# Side-chain requirements for a minibinder against a TATA-box-binding protein

An exposed β-sheet poses a mixed chemical problem: a binder must cover its nonpolar side chains while replacing the water around neighbouring polar and charged groups. The site considered here, formed by strands and adjoining loops, belongs to TATA-box-binding protein 2-like from *Panonychus citri*.

Target sequence: MVLIEDIVVNNIVMSFKLNDKLDRVKVKESFPSVDYPKRFSGGILKLDGGCLLIFNSGKINVTGVKSYEAAFNLIDKFCDIYPDNLYKTEAKVVNIVAHSRLITNFIYSRLDSFPYCSYEPELFPGVHVKVDNSNVIFIIFKRTGRVTVTGIRDIIELNKYFDLFKRIYRA

The starting design is a helical minibinder of 64 residues: MDLFERVLAFARSLAELNPGDPNTRRMYDFFSGAAESGSEEAKEAAKEHVRNTFGEEFVKEFER

All structures and effects on binding are model predictions, untested by experiment. Each step modifies the running best, initially the starting design. Residues belong to the binder unless assigned to the target.

## 1. N52R and F54Y

In helix 3, N52 grazes target N11, while F54 rests on target V97 and T150. With N52R and F54Y, predicted binding is about unchanged, and neither is kept. R52 reaches target C51, and Y54 preserves the packing while hydrogen-bonding to target T150. That bond may merely repay the cost of desolvating the hydroxyl.

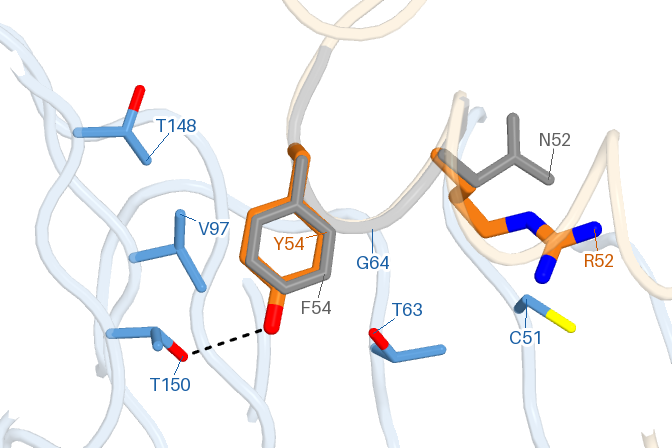
F54Y and N52R near target C51, V97 and T150, with old side chains gray, new ones orange and target residues blue. Dashes in these pictures mark polar contacts in a single prediction; the text follows the consensus of the predictions, so the two can differ.

## 2. S13Q, P22E and F62Y

S13 in helix 1 hydrogen-bonds to target H128, P22 in helix 2 has no stable partner, and F62 in helix 4 meets target F124 and F141. The variant is a poorer predicted binder. Q13 bonds instead to target E120, E22 remains free, and Y62 exchanges target F141 for P125. Losing that aromatic contact may outweigh the gains, including a salt bridge from E57 to target R146.

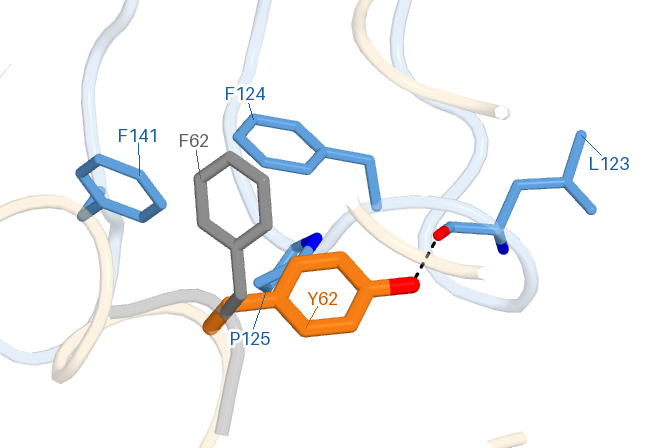
F62Y beside target F124, P125 and F141.

## 3. M1F, R6H and F54N

M1 and R6 lie against target loop residues L123 and P125, respectively, and F54 covers target V97 and T150. Substituting all three gives a far poorer predicted binder. H6 retains its contact, but F1 disengages and N54 only skims the sheet. Lost hydrophobic burial is a likely cause.

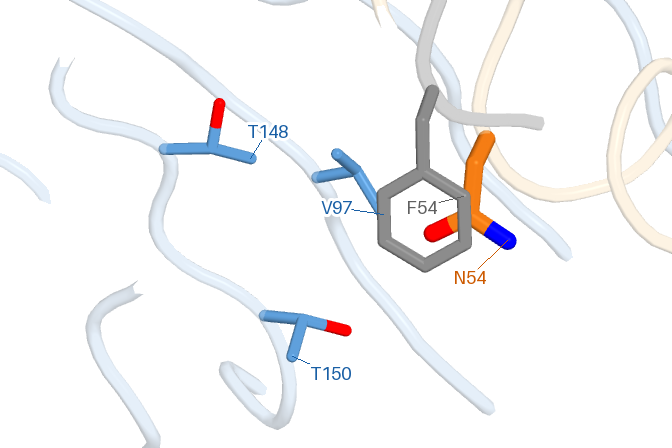
F54N over target V97, T148 and T150.

## 4. N18S, H49F and F54Y

Loop residue N18 hydrogen-bonds to target K130 and the backbone of target N135. In helix 3, H49 lacks a lasting contact and F54 lies on the sheet. This variant is a comparable predicted binder, so the starting design stays. S18 keeps the backbone bond alone, F49 finds no partner, and Y54 again bonds to target T150. Small gains and losses may cancel.

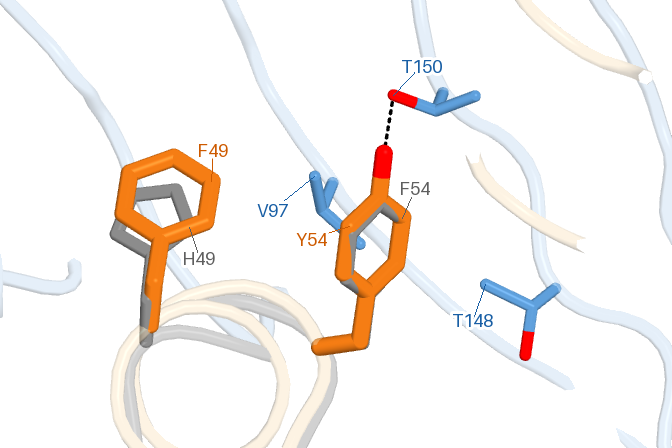
F54Y and H49F, with target V97, T148 and T150.

## 5. L17G, N23T and T53S

L17, ending helix 1, contacts target H128 and I137 and forms a backbone hydrogen bond with target K130. N23 brushes target V94 and R153, and T53 brushes target N10, N11 and V97. The result is a better predicted binder and becomes the running best. G17 and T23 make only light contact, but S53 gains a backbone hydrogen bond with target N11, and F10 reaches target H128. Reduced bulk may let the helices settle, although no substitution is isolated.

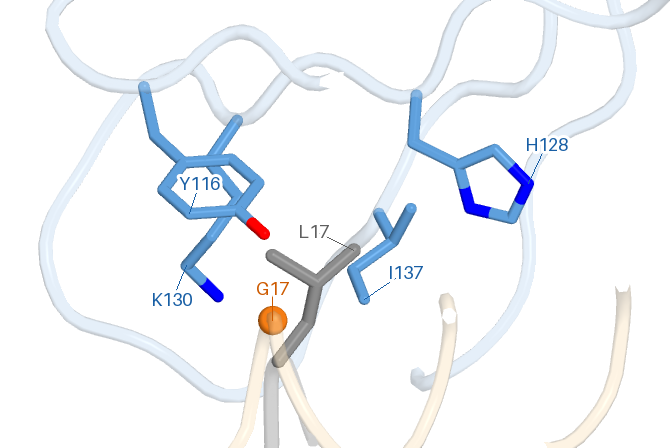
L17G near target Y116, H128, K130 and I137.

## 6. R6Y and L14M

Within helix 1, R6 skirts target L123, F124 and P125, while L14 sits against target H128 and I137. The pair yields a much poorer predicted binder, with no reliable placement on the target. Flexible methionine may fit less well than leucine, or arginine's charge may matter.

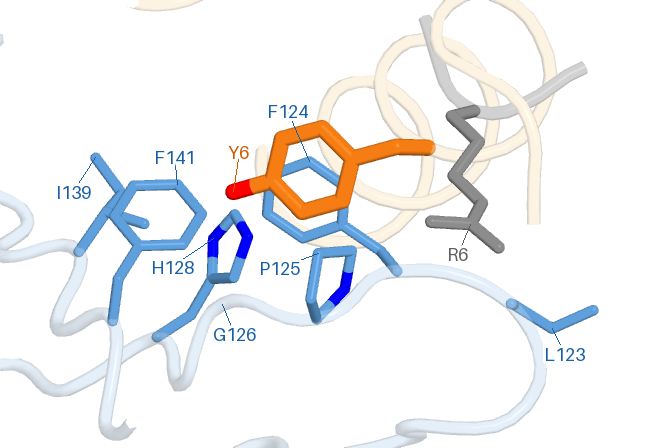
R6Y laid onto the earlier design's pose, near target L123, F124 and P125.

## 7. G17Y, N52Q and F54H

G17 lightly touches target Y116, K130 and I137, N52 grazes target N11, and F54 covers target V97 and T150. A far poorer predicted binder results, and its position is uncertain. Tyrosine could crowd the end of helix 1, while histidine offers the sheet a more polar ring.

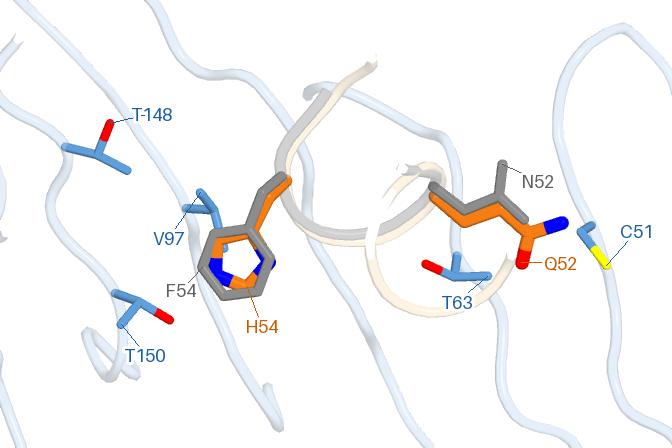
F54H and N52Q near target C51, V97 and T150.

## 8. R12E, G17L and E57N

All three original contacts are slight: R12 with target L123, G17 around target K130, and E57 with target R146. The variant is a far poorer predicted binder. L17 recovers its old contacts, E12 has none, and N57 remains marginal. The contacts that F10 and S53 gained in step 5 disappear, suggesting that leucine obstructs that seating, though charge reversal near target E120 may contribute.

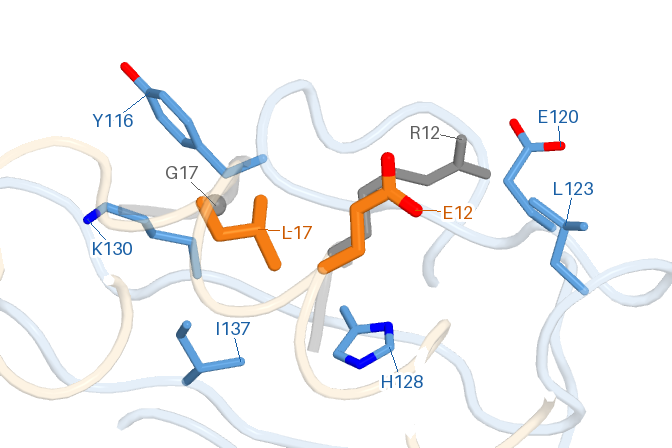
G17L and R12E near target E120, L123, H128 and K130.

## 9. R6W, F10V and R64W

F10, in helix 1, lies among target F124, H128 and I139. R6 skims the target loop around P125, and terminal R64 brushes target P121 and R143. Together the substitutions make a much poorer predicted binder that cannot be placed confidently. Valine probably cannot span the ring's space, but removing two arginines confounds the comparison.

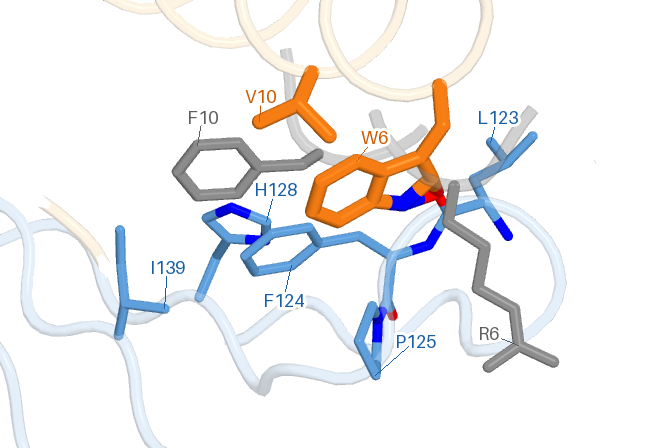
R6W and F10V beside target F124, P125, H128 and I139.

## 10. F10E and N18L

F10 occupies the same largely nonpolar patch, and N18 bonds to target K130 and N135. This design is a far poorer predicted binder. In an altered pose, E10 retains only target F124, while L18 meets target I137 and G151 without hydrogen bonds. Burying a carboxylate and removing the loop's polar attachment are both plausible penalties.

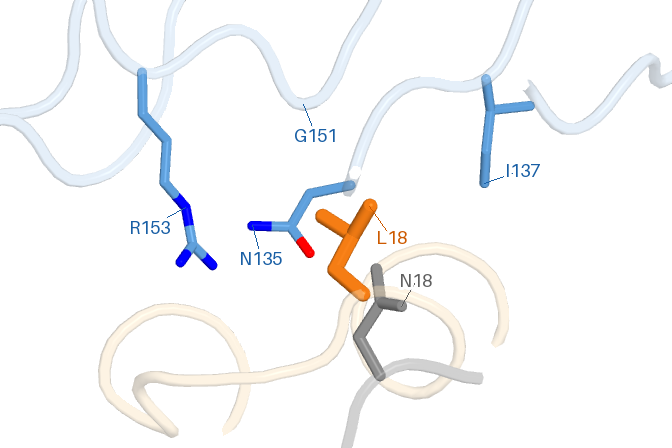
N18L near target N135, I137 and G151, with the old binder laid onto the new pose.

## 11. E44Q, F54Y and F62Y

E44 in helix 3 has no persistent partner, F54 covers target V97 and T150, and F62 meets target F124 and F141. The combination is a much poorer predicted binder, with no dependable pose. Since F54Y is tolerated in steps 1 and 4, suspicion falls on the hydroxyl at position 62, although the background now differs and E44Q is untested alone.

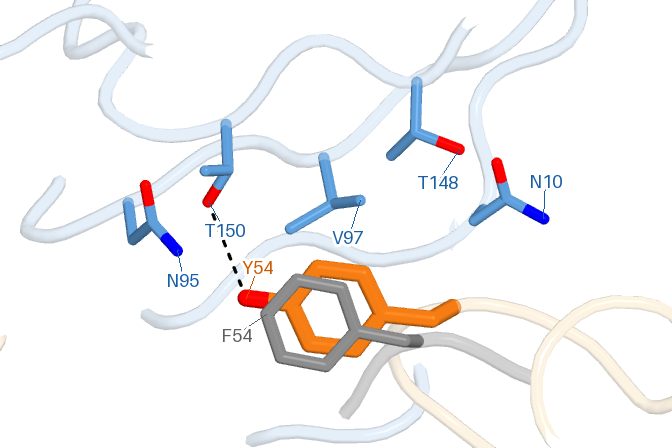
F54Y near target N95, V97 and T150.

## 12. S53Q and F54N

S53 forms a backbone hydrogen bond with target N11, next to F54 on target V97 and T150. Replacing both produces a far poorer predicted binder. Both new residues bond to target N95, and N54 also to target T150, but F10 loses target F124 and N18 loses its bond to target N135. Polar contacts apparently cannot replace the aromatic ring.

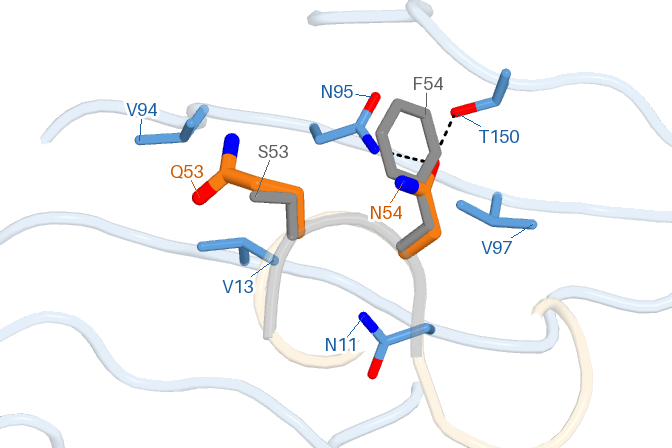
F54N and S53Q near target N11, N95, V97 and T150, with the old binder laid onto the new pose.

## 13. R6D, S13D and N18T

R6 borders the target loop around F124, S13 rests on target H128, and N18 bonds to target K130 and N135. The variant is a much poorer predicted binder, and its contacts cannot be assigned. Repulsion between D13 and target E120 is one possible cause.

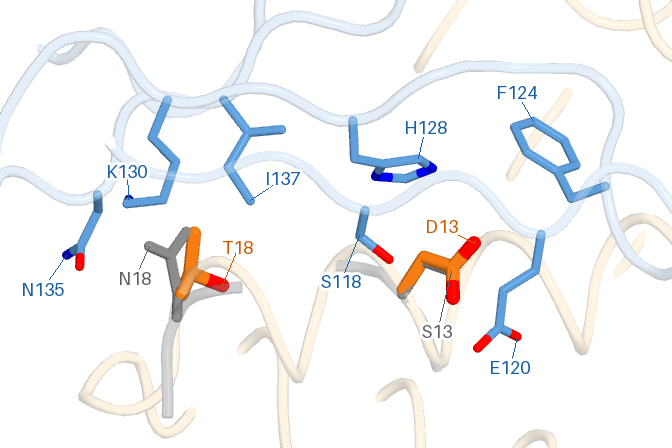
N18T and S13D laid onto the earlier design's pose, near target E120, H128, K130 and N135.

## 14. F10I, E16F and D21E

F10 contacts target F124, H128 and I139, E16 grazes target Y116, and loop residue D21 forms a salt bridge with target R153. What emerges is a far poorer predicted binder of uncertain orientation. Isoleucine preserves hydrophobicity and glutamate preserves charge, so shape and reach may matter, unless E16F is responsible.

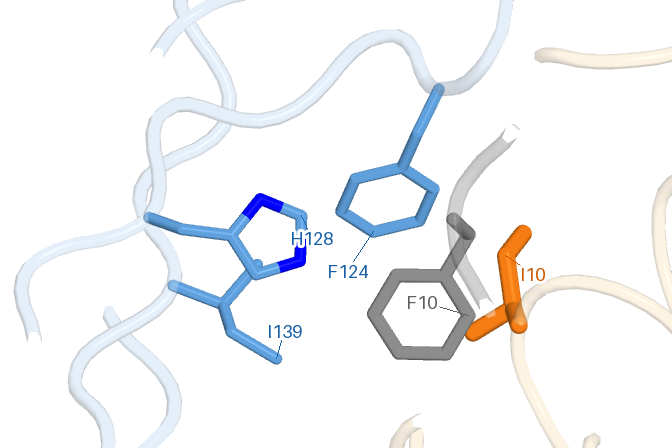
F10I among target F124, H128 and I139.

## 15. R12Y and E41Q

R12 in helix 1 only brushes target L123, as E41 in helix 3 does target R39. The variant is a far poorer predicted binder and lacks a trustworthy pose. Both substitutions remove a charge, but such faint contacts do not explain the loss.

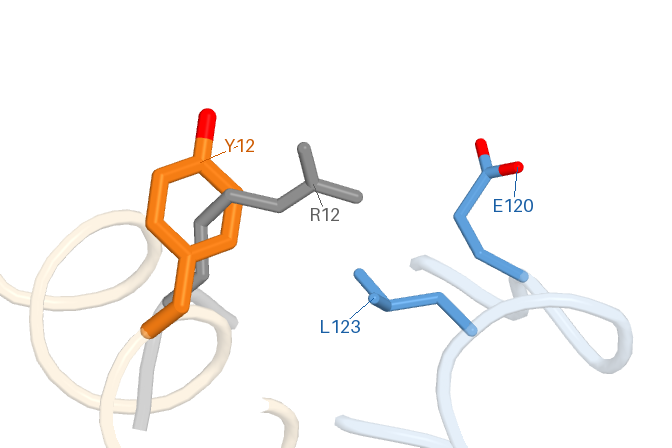
R12Y beside target E120 and L123.

## 16. S13Q and N18Q

S13 lies against target H128, while N18 bonds to target K130 and N135 and touches target I137. The two glutamines give a better predicted binder, and both are kept. Q13 hydrogen-bonds to target S118 and contacts target E120 and H128. Q18 retains the bond to target N135, while G17 takes up a backbone bond with target K130. Longer neutral amides may span the gap more comfortably, though S13Q also appears in the unsuccessful step 2.

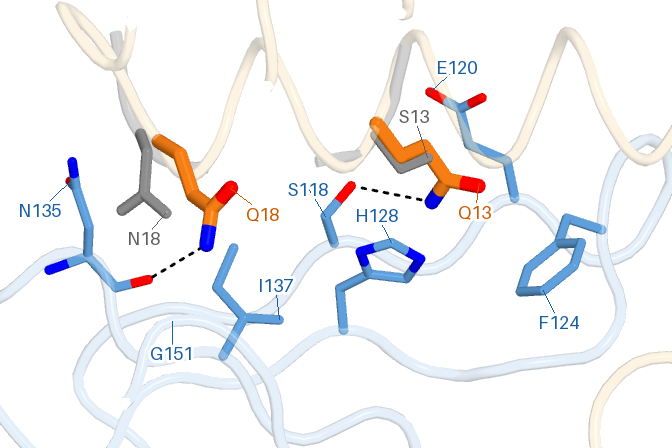
N18Q and S13Q near target S118, E120, H128, N135 and I137.

## The final design and what the target favors

The overall best carries S13Q, L17G, N18Q, N23T and T53S. It is a better predicted binder than the starting design, with a confidently modelled interface.

Final sequence: MDLFERVLAFARQLAEGQPGDPTTRRMYDFFSGAAESGSEEAKEAAKEHVRNSFGEEFVKEFER

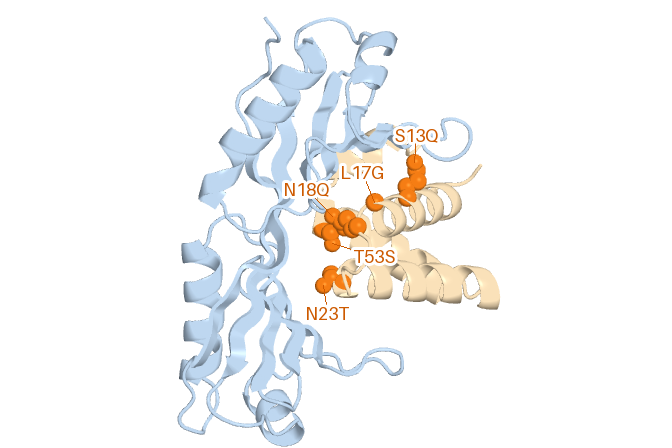
The final complex, with the target pale blue, the binder pale orange and side chains that differ from the start as orange spheres.

The predictions favor an aromatic core: F10 against target F124, H128 and I139; F54 over target V97 and T150; and F58 (never substituted) and F62 around target F141. L14 extends this surface to target I137.

At the rim, they favor glutamines at 13 and 18 as a pair, and glycine at 17 with serine at 53. In the final model, R12 and D21 form salt bridges with target E120 and R153, respectively.

The predictions disfavor designs with nonaromatic residues at 10, asparagine or histidine at 54, tyrosine at 62, bulk at 17, acids at 12 or 13, or replacements for R6. Because every step combines substitutions, these preferences for individual positions remain inferences.